# Designing a minibinder for a Burkholderia Fis family regulator

The target is a Fis family transcriptional regulator from Burkholderia, possibly a single domain of it.

Target sequence: MRKATSRNRRPLTKAQLLPIPAAELRRIQLKHHVALAALRDANDDVAQVATLLNAIYLAYFLDPAEPGPYRRAETALQDCADRAARGESSVLTDLERAAVEYVLAHLDAQLAAVPMHRYIAAFERLQRVTTADTVVSPIPAG

Starting binder: MSKEEMYERLKDFMIFIVEKFGDITEEELKEKKKEIKEKVKEFLEGKASAEELKELLKSVKYKSEEAKPHIFNFYLRLALLE

All structures and binding outcomes here come from computation rather than from experiment.

## Helix 4 and its neighbors

What happens when the starting binder, our first baseline, receives K58L+L76V+L81V? Predicted affinity decreases, and the candidate cannot be placed reliably on the target. In the baseline, binder K58 forms a salt bridge with target D45, and binder L81 grazes target Q127. Binder L76 nestles against target A50, L53, T130 and V135, while its backbone hydrogen-bonds to target N54. Removing the charge or shortening the leucine could each hurt, but their effects cannot be separated here.

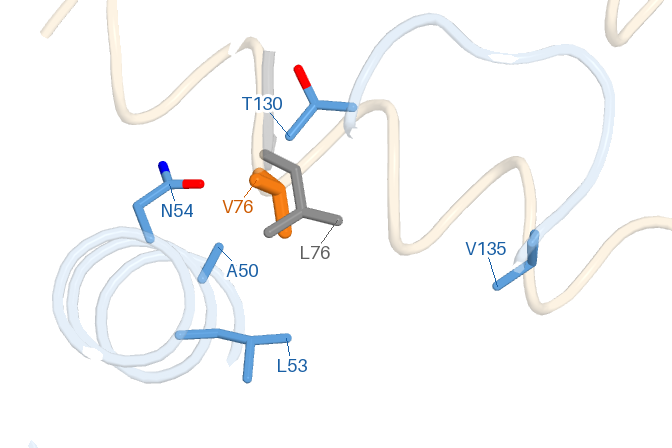
L76V beside target A50, L53, N54, T130 and V135, with the old side chain in gray, the new one in orange and target residues in blue. The close-ups each come from a single predicted structure, whose polar contacts are dashed; the description keeps to bonds found in a majority of the models.

Can the same leucine take an isomer, L76I, on its own? The mutation is predicted to be deleterious, with no dependable bound arrangement. Isoleucine is just as large and greasy, but it branches next to the backbone, which may suit both the helix and the space by target A50 and L53 less well.

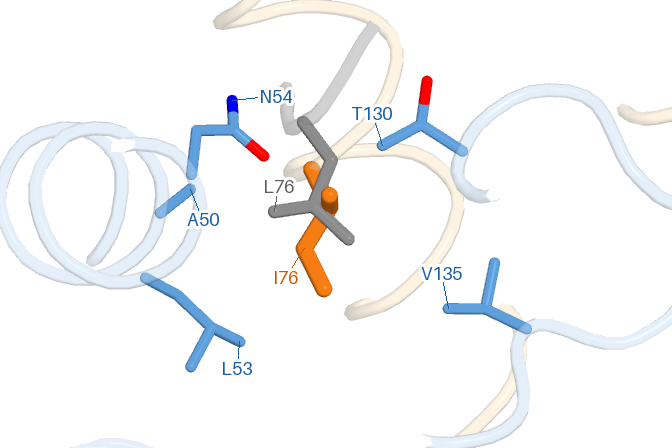
L76I with target A50, L53, N54, T130 and V135.

How about Y75F, one residue earlier? Predicted affinity decreases. Binder Y75 lies against target V46 and A47, and phenylalanine keeps its ring while dropping the hydroxyl. No hydrogen bond to the target is seen for that group, so the contacts do not explain why the docking becomes uncertain.

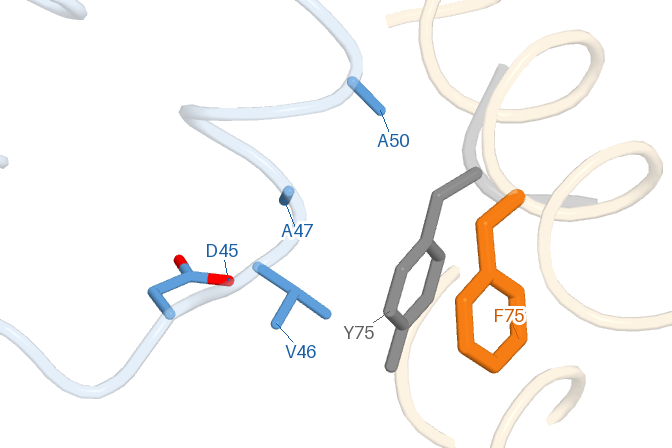
Y75F with target D45, V46, A47 and A50.

What does L80Y do, further along the helix? It is predicted to be deleterious and leaves the binding mode unresolved. Binder L80 sits among target N54, F123, L126, Q127 and T130. A rigid ring with a polar tip is probably too bulky for this enclosed, partly nonpolar site.

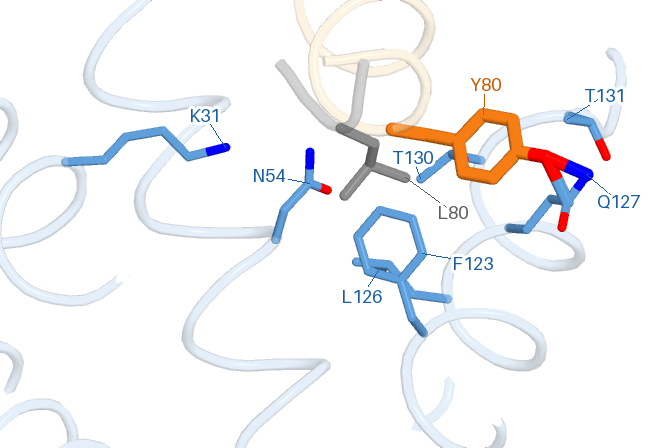
L80Y with target K31, N54, F123, L126, Q127, T130 and T131.

Would a charge suit binder position 75, as in Y75K? Predicted affinity decreases, and no reliable complex emerges. Lysine could in principle reach toward target D45, but its thin, charged chain is probably a poor cover for target V46 and A47, where the tyrosine rests.

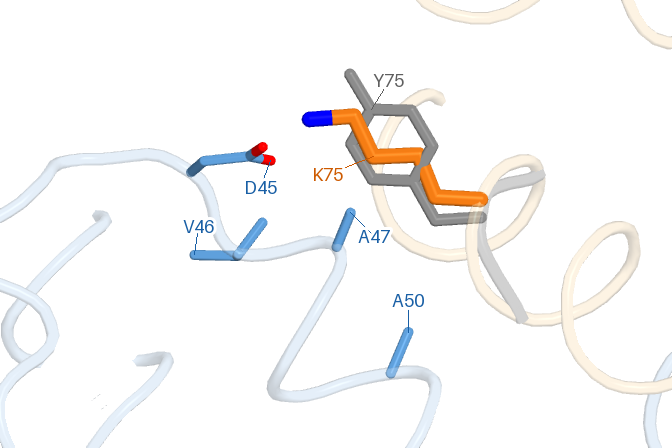
Y75K laid onto the baseline's pose, with target D45, V46, A47 and A50.

How does R9K+I71A+F72L fare? The combination is predicted to be deleterious, with no settled position on the target. Binder R9 only brushes target T131, and binder I71 has no consistent partner there. Binder F72, however, spreads across target V46, V49, A50 and L53. Shrinking that ring is the natural suspect, though the other mutations could disturb the binder's fold.

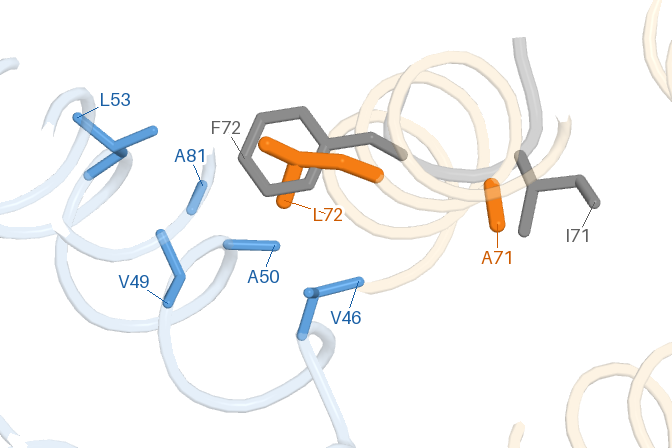
F72L and I71A with target V46, V49, A50, L53 and A81.

What comes of E65D+Y75L+E82D? Predicted affinity increases, and this candidate becomes the baseline. Binder L75 covers target V46 and A47 as the tyrosine did. Binder D65 gives up a faint contact with target A85, while D82 stays lightly in touch with target R27 and K31. Elsewhere, binder M6 now leans on target Q127. Leucine is a sensible match for small nonpolar partners, but the gain belongs to the three mutations together.

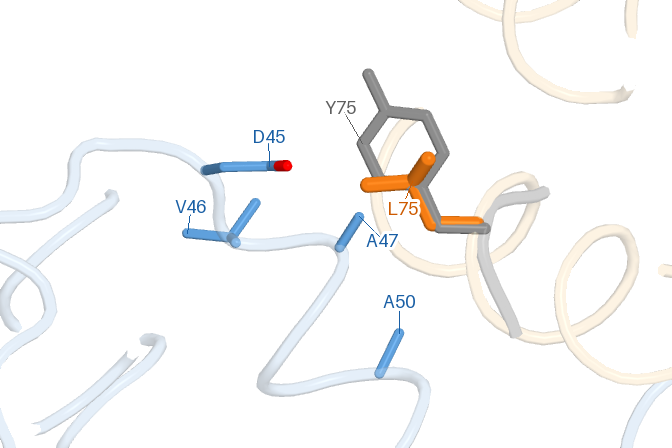
Y75L with target D45, V46, A47 and A50.

## Position 77 and helix 1

What if the binder takes R77N? Predicted affinity decreases sharply, and the model no longer finds a trustworthy fit. Binder R77 lies along target T130 and T131 and hydrogen-bonds to the backbone of T130. Asparagine can also donate hydrogen bonds, but it is probably too short to reach the same spot or cover the threonines.

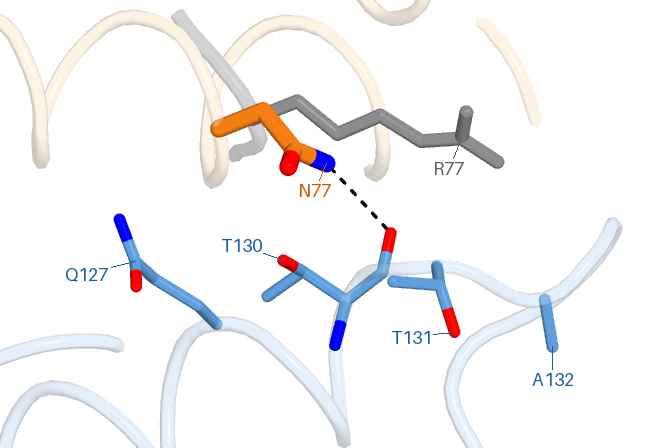
R77N with target Q127, T130, T131 and A132.

Does F21H, in helix 1, make a difference? It is predicted to be strongly beneficial, so the new baseline keeps it. Neither phenylalanine nor histidine makes a lasting contact with the target, and the interface offers no explanation. The smaller, more polar ring may act indirectly, through the way the binder's own helices fit together.

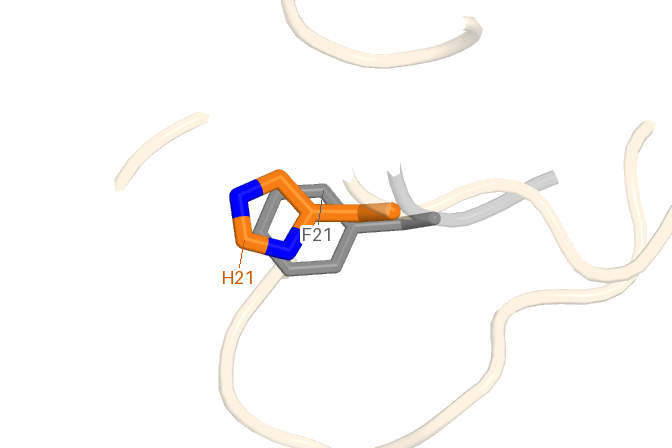
F21H, with no target residue near enough to be drawn.

## The face toward target V46, A50 and L53

How does methionine do at binder position 72, in F72M? Predicted affinity decreases steeply, and the placement becomes unreliable. Methionine is hydrophobic but narrow and flexible. Since this mutation comes alone, it suggests that the patch of target V46, V49, A50 and L53 prefers the broad, rigid face of phenylalanine.

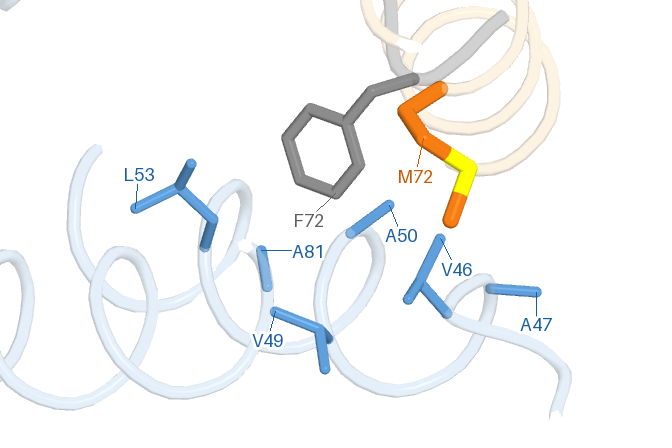
F72M laid onto the baseline's pose, with target V46, A47, V49, A50, L53 and A81.

And what about the same side chain a turn away, in L75M? This is predicted to be strongly deleterious. Binder L75 sits firmly against target V46 and A47, whereas methionine only skims target V46 and A50. Leucine's compact, forked end seems to fit this surface more closely than an unbranched chain does.

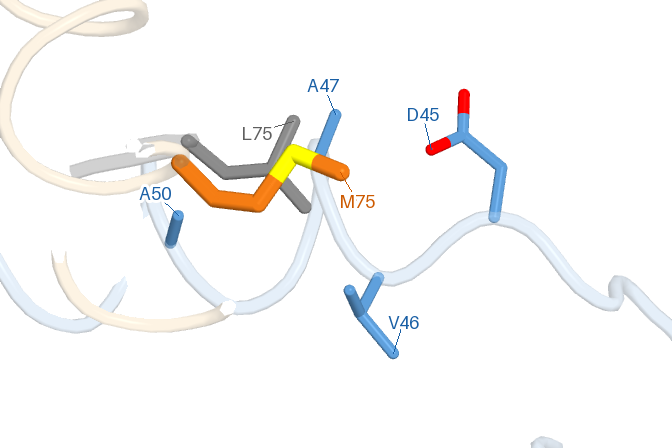
L75M with target D45, V46, A47 and A50.

What is the effect of E51N+F72E+L76I? Predicted affinity decreases greatly, with no credible docking. E51N removes a negative binder charge near target D45, which should ease repulsion. But F72E puts a carboxylate on the nonpolar patch around target V46 and L53, and L76I has already been unfavorable alone in an earlier baseline. Those two plausibly outweigh any relief.

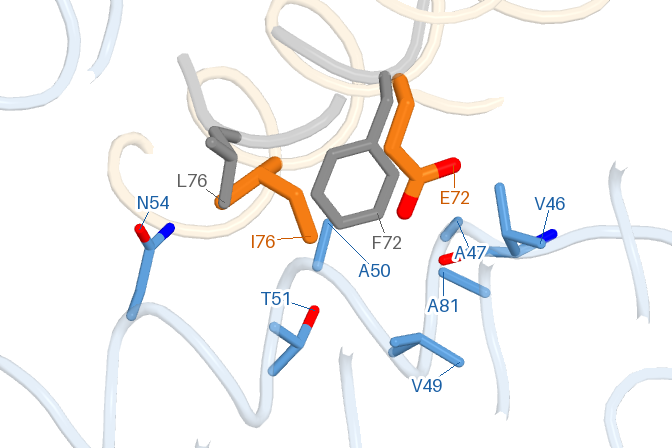
L76I and F72E laid onto the baseline's pose, with target V46, A47, V49, A50, T51, N54 and A81.

Where does E51Y+L76F+D82V lead? The set is predicted to be highly deleterious, and the bound geometry is uncertain. It too removes the like charge near target D45. Binder D82 hydrogen-bonds to target R27 through its backbone, which valine could also do, though without a charge to complement the arginine. A stiff ring at binder position 76 may crowd target A50 and L53, but no single cause is isolated.

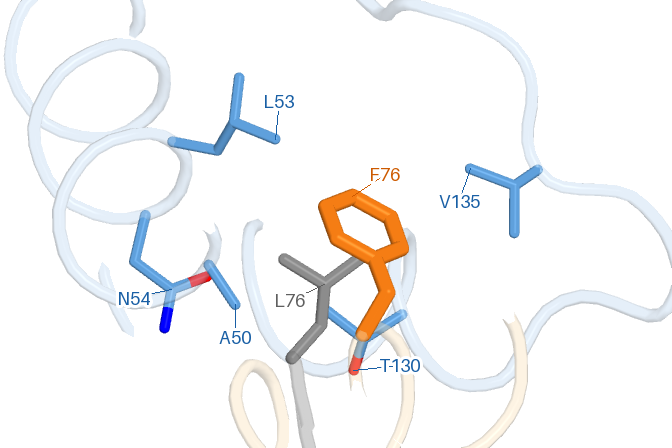
L76F with target A50, L53, N54, T130 and V135.

## Along helix 4, from target A85 to T131

What follows from K68V, near the start of helix 4? Predicted affinity decreases markedly, and the candidate lacks a well-defined place on the target. Binder K68 rests against target A85 and hydrogen-bonds to its backbone. Valine has neither the reach nor a side-chain donor, so it likely leaves this end of the helix untethered.

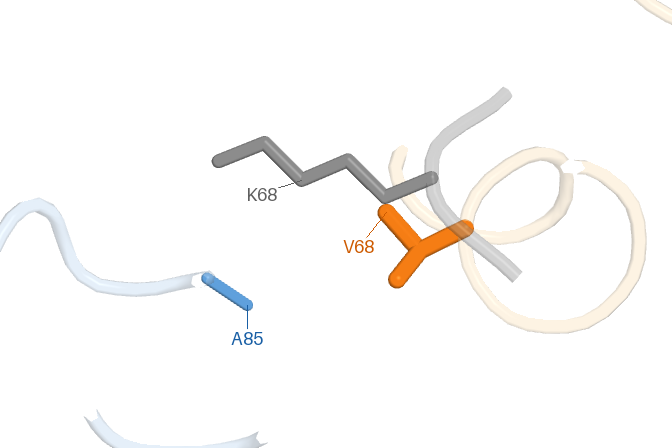
K68V with target A85.

How does threonine serve in R77T? The mutation is predicted to be strongly deleterious, again without a reliable complex. Like asparagine, threonine is polar but short, and it probably cannot reproduce the way binder R77 stretches over target T130 and T131 to the backbone.

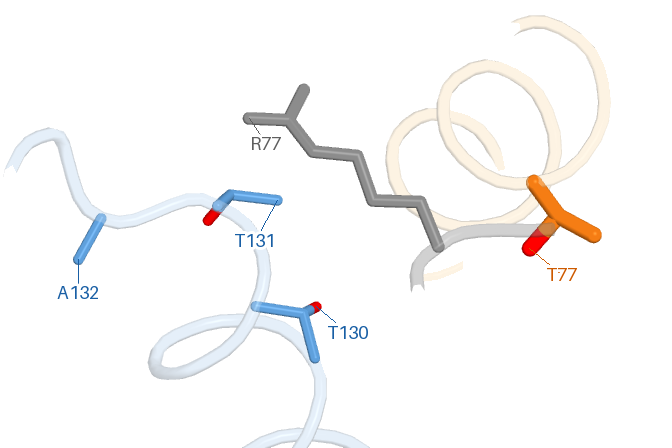
R77T with target T130, T131 and A132.

What happens with three smaller residues, H70G+F72L+L75A? Predicted affinity decreases by a wide margin, and no convincing binding mode remains. The binder's F72L and L75A both take nonpolar surface away from the area around target V46. Binder H70 has no regular target contact, but glycine tends to loosen a helix, so packing and folding may both suffer.

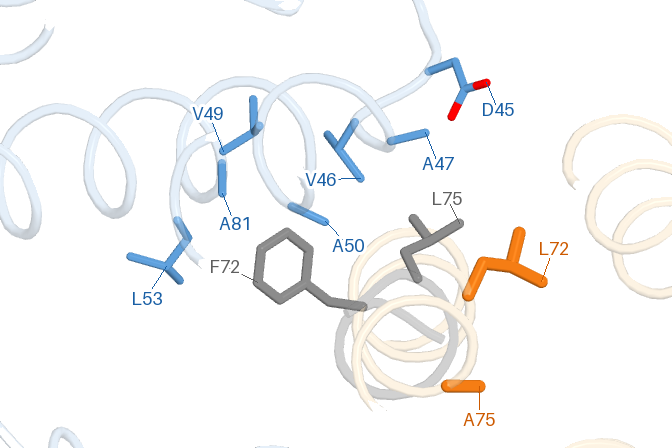
F72L and L75A laid onto the baseline's pose, with target D45, V46, A47, V49, A50, L53 and A81.

What does a positive charge do at binder position 76, in L76R? Predicted affinity increases greatly, and the candidate becomes the baseline. Arginine keeps leucine's contacts with target A50, L53 and T130, as well as the backbone hydrogen bond to target N54. It leaves target V135, reaches target Y57, and adds hydrogen bonds to target N54 and T130. Its flexible stem seems to stand in for leucine while its tip satisfies polar groups, a combination that valine, isoleucine and phenylalanine cannot offer.

The surroundings shift too. Binder F72 gains target A81, binder E51 is no longer close to target D45, binder K54 loses a salt bridge to that same aspartate, and binder R77 loses its hydrogen bond to target T130.

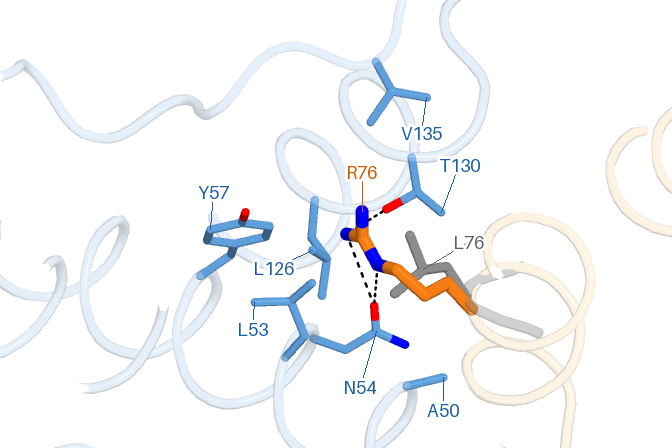
L76R with target A50, L53, N54, Y57, L126, T130 and V135.

With that arginine in place, what does R77Q do next door? It is predicted to be strongly deleterious. Binder R77 now rests against target T131, whereas glutamine only grazes target Q127 and T130. Binder M6 loses target Q127 and T131, and binder L75 loses target V46. New contacts, from binder R9 to the backbone of target Q127 and from binder F13 to target T131 and A132, do not compensate. Arginine's length may therefore help seat the whole binder, even without its earlier hydrogen bond.

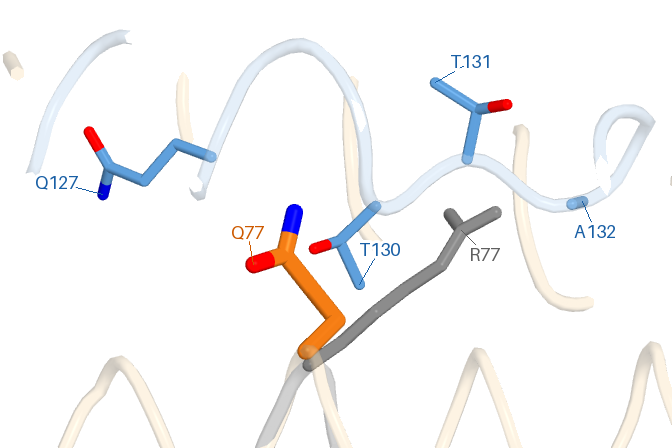
R77Q with target Q127, T130, T131 and A132.

## What this target wants from a binder

The best design carries F21H+E65D+Y75L+L76R+E82D. Its predicted affinity is far above that of the start, and its interface is modelled with confidence.

Final binder: MSKEEMYERLKDFMIFIVEKHGDITEEELKEKKKEIKEKVKEFLEGKASAEELKELLKSVKYKSDEAKPHIFNFLRRLALLD

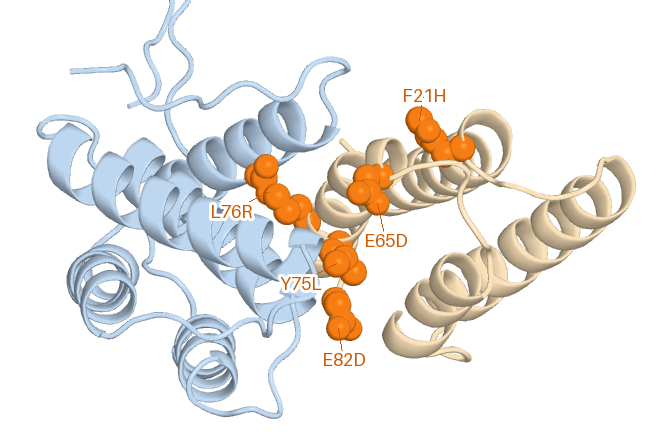
The final complex, with the target in pale blue, the binder in pale orange and side chains that differ from the start as orange spheres.

The predictions favor an interface carried by binder helix 4. On the nonpolar side, they favor phenylalanine at binder position 72, against target V46, V49, A50, L53 and A81, and leucine at 75, over target V46 and A47. Binder position 80 suits a leucine tucked beside target F123 and L126.

Long, positively charged side chains are favored at binder positions 68, 76 and 77: lysine to reach the backbone of target A85, arginine to lie against target A50, L53 and Y57 while hydrogen-bonding to N54 and T130, and another arginine to cover target T131. Binder N73 and A79 add hydrogen bonds to target T130 and K31 respectively, and binder M6 contacts target Q127 and T131. Away from the interface, histidine is favored at binder position 21, for reasons the contacts do not reveal.

The predictions argue against shorter side chains at binder positions 68 and 77, isoleucine at 76, methionine at 72 or 75, phenylalanine or lysine at 75, and tyrosine at 80. Matching hydrophobicity is not enough on this surface, where shape and reach appear to matter just as much.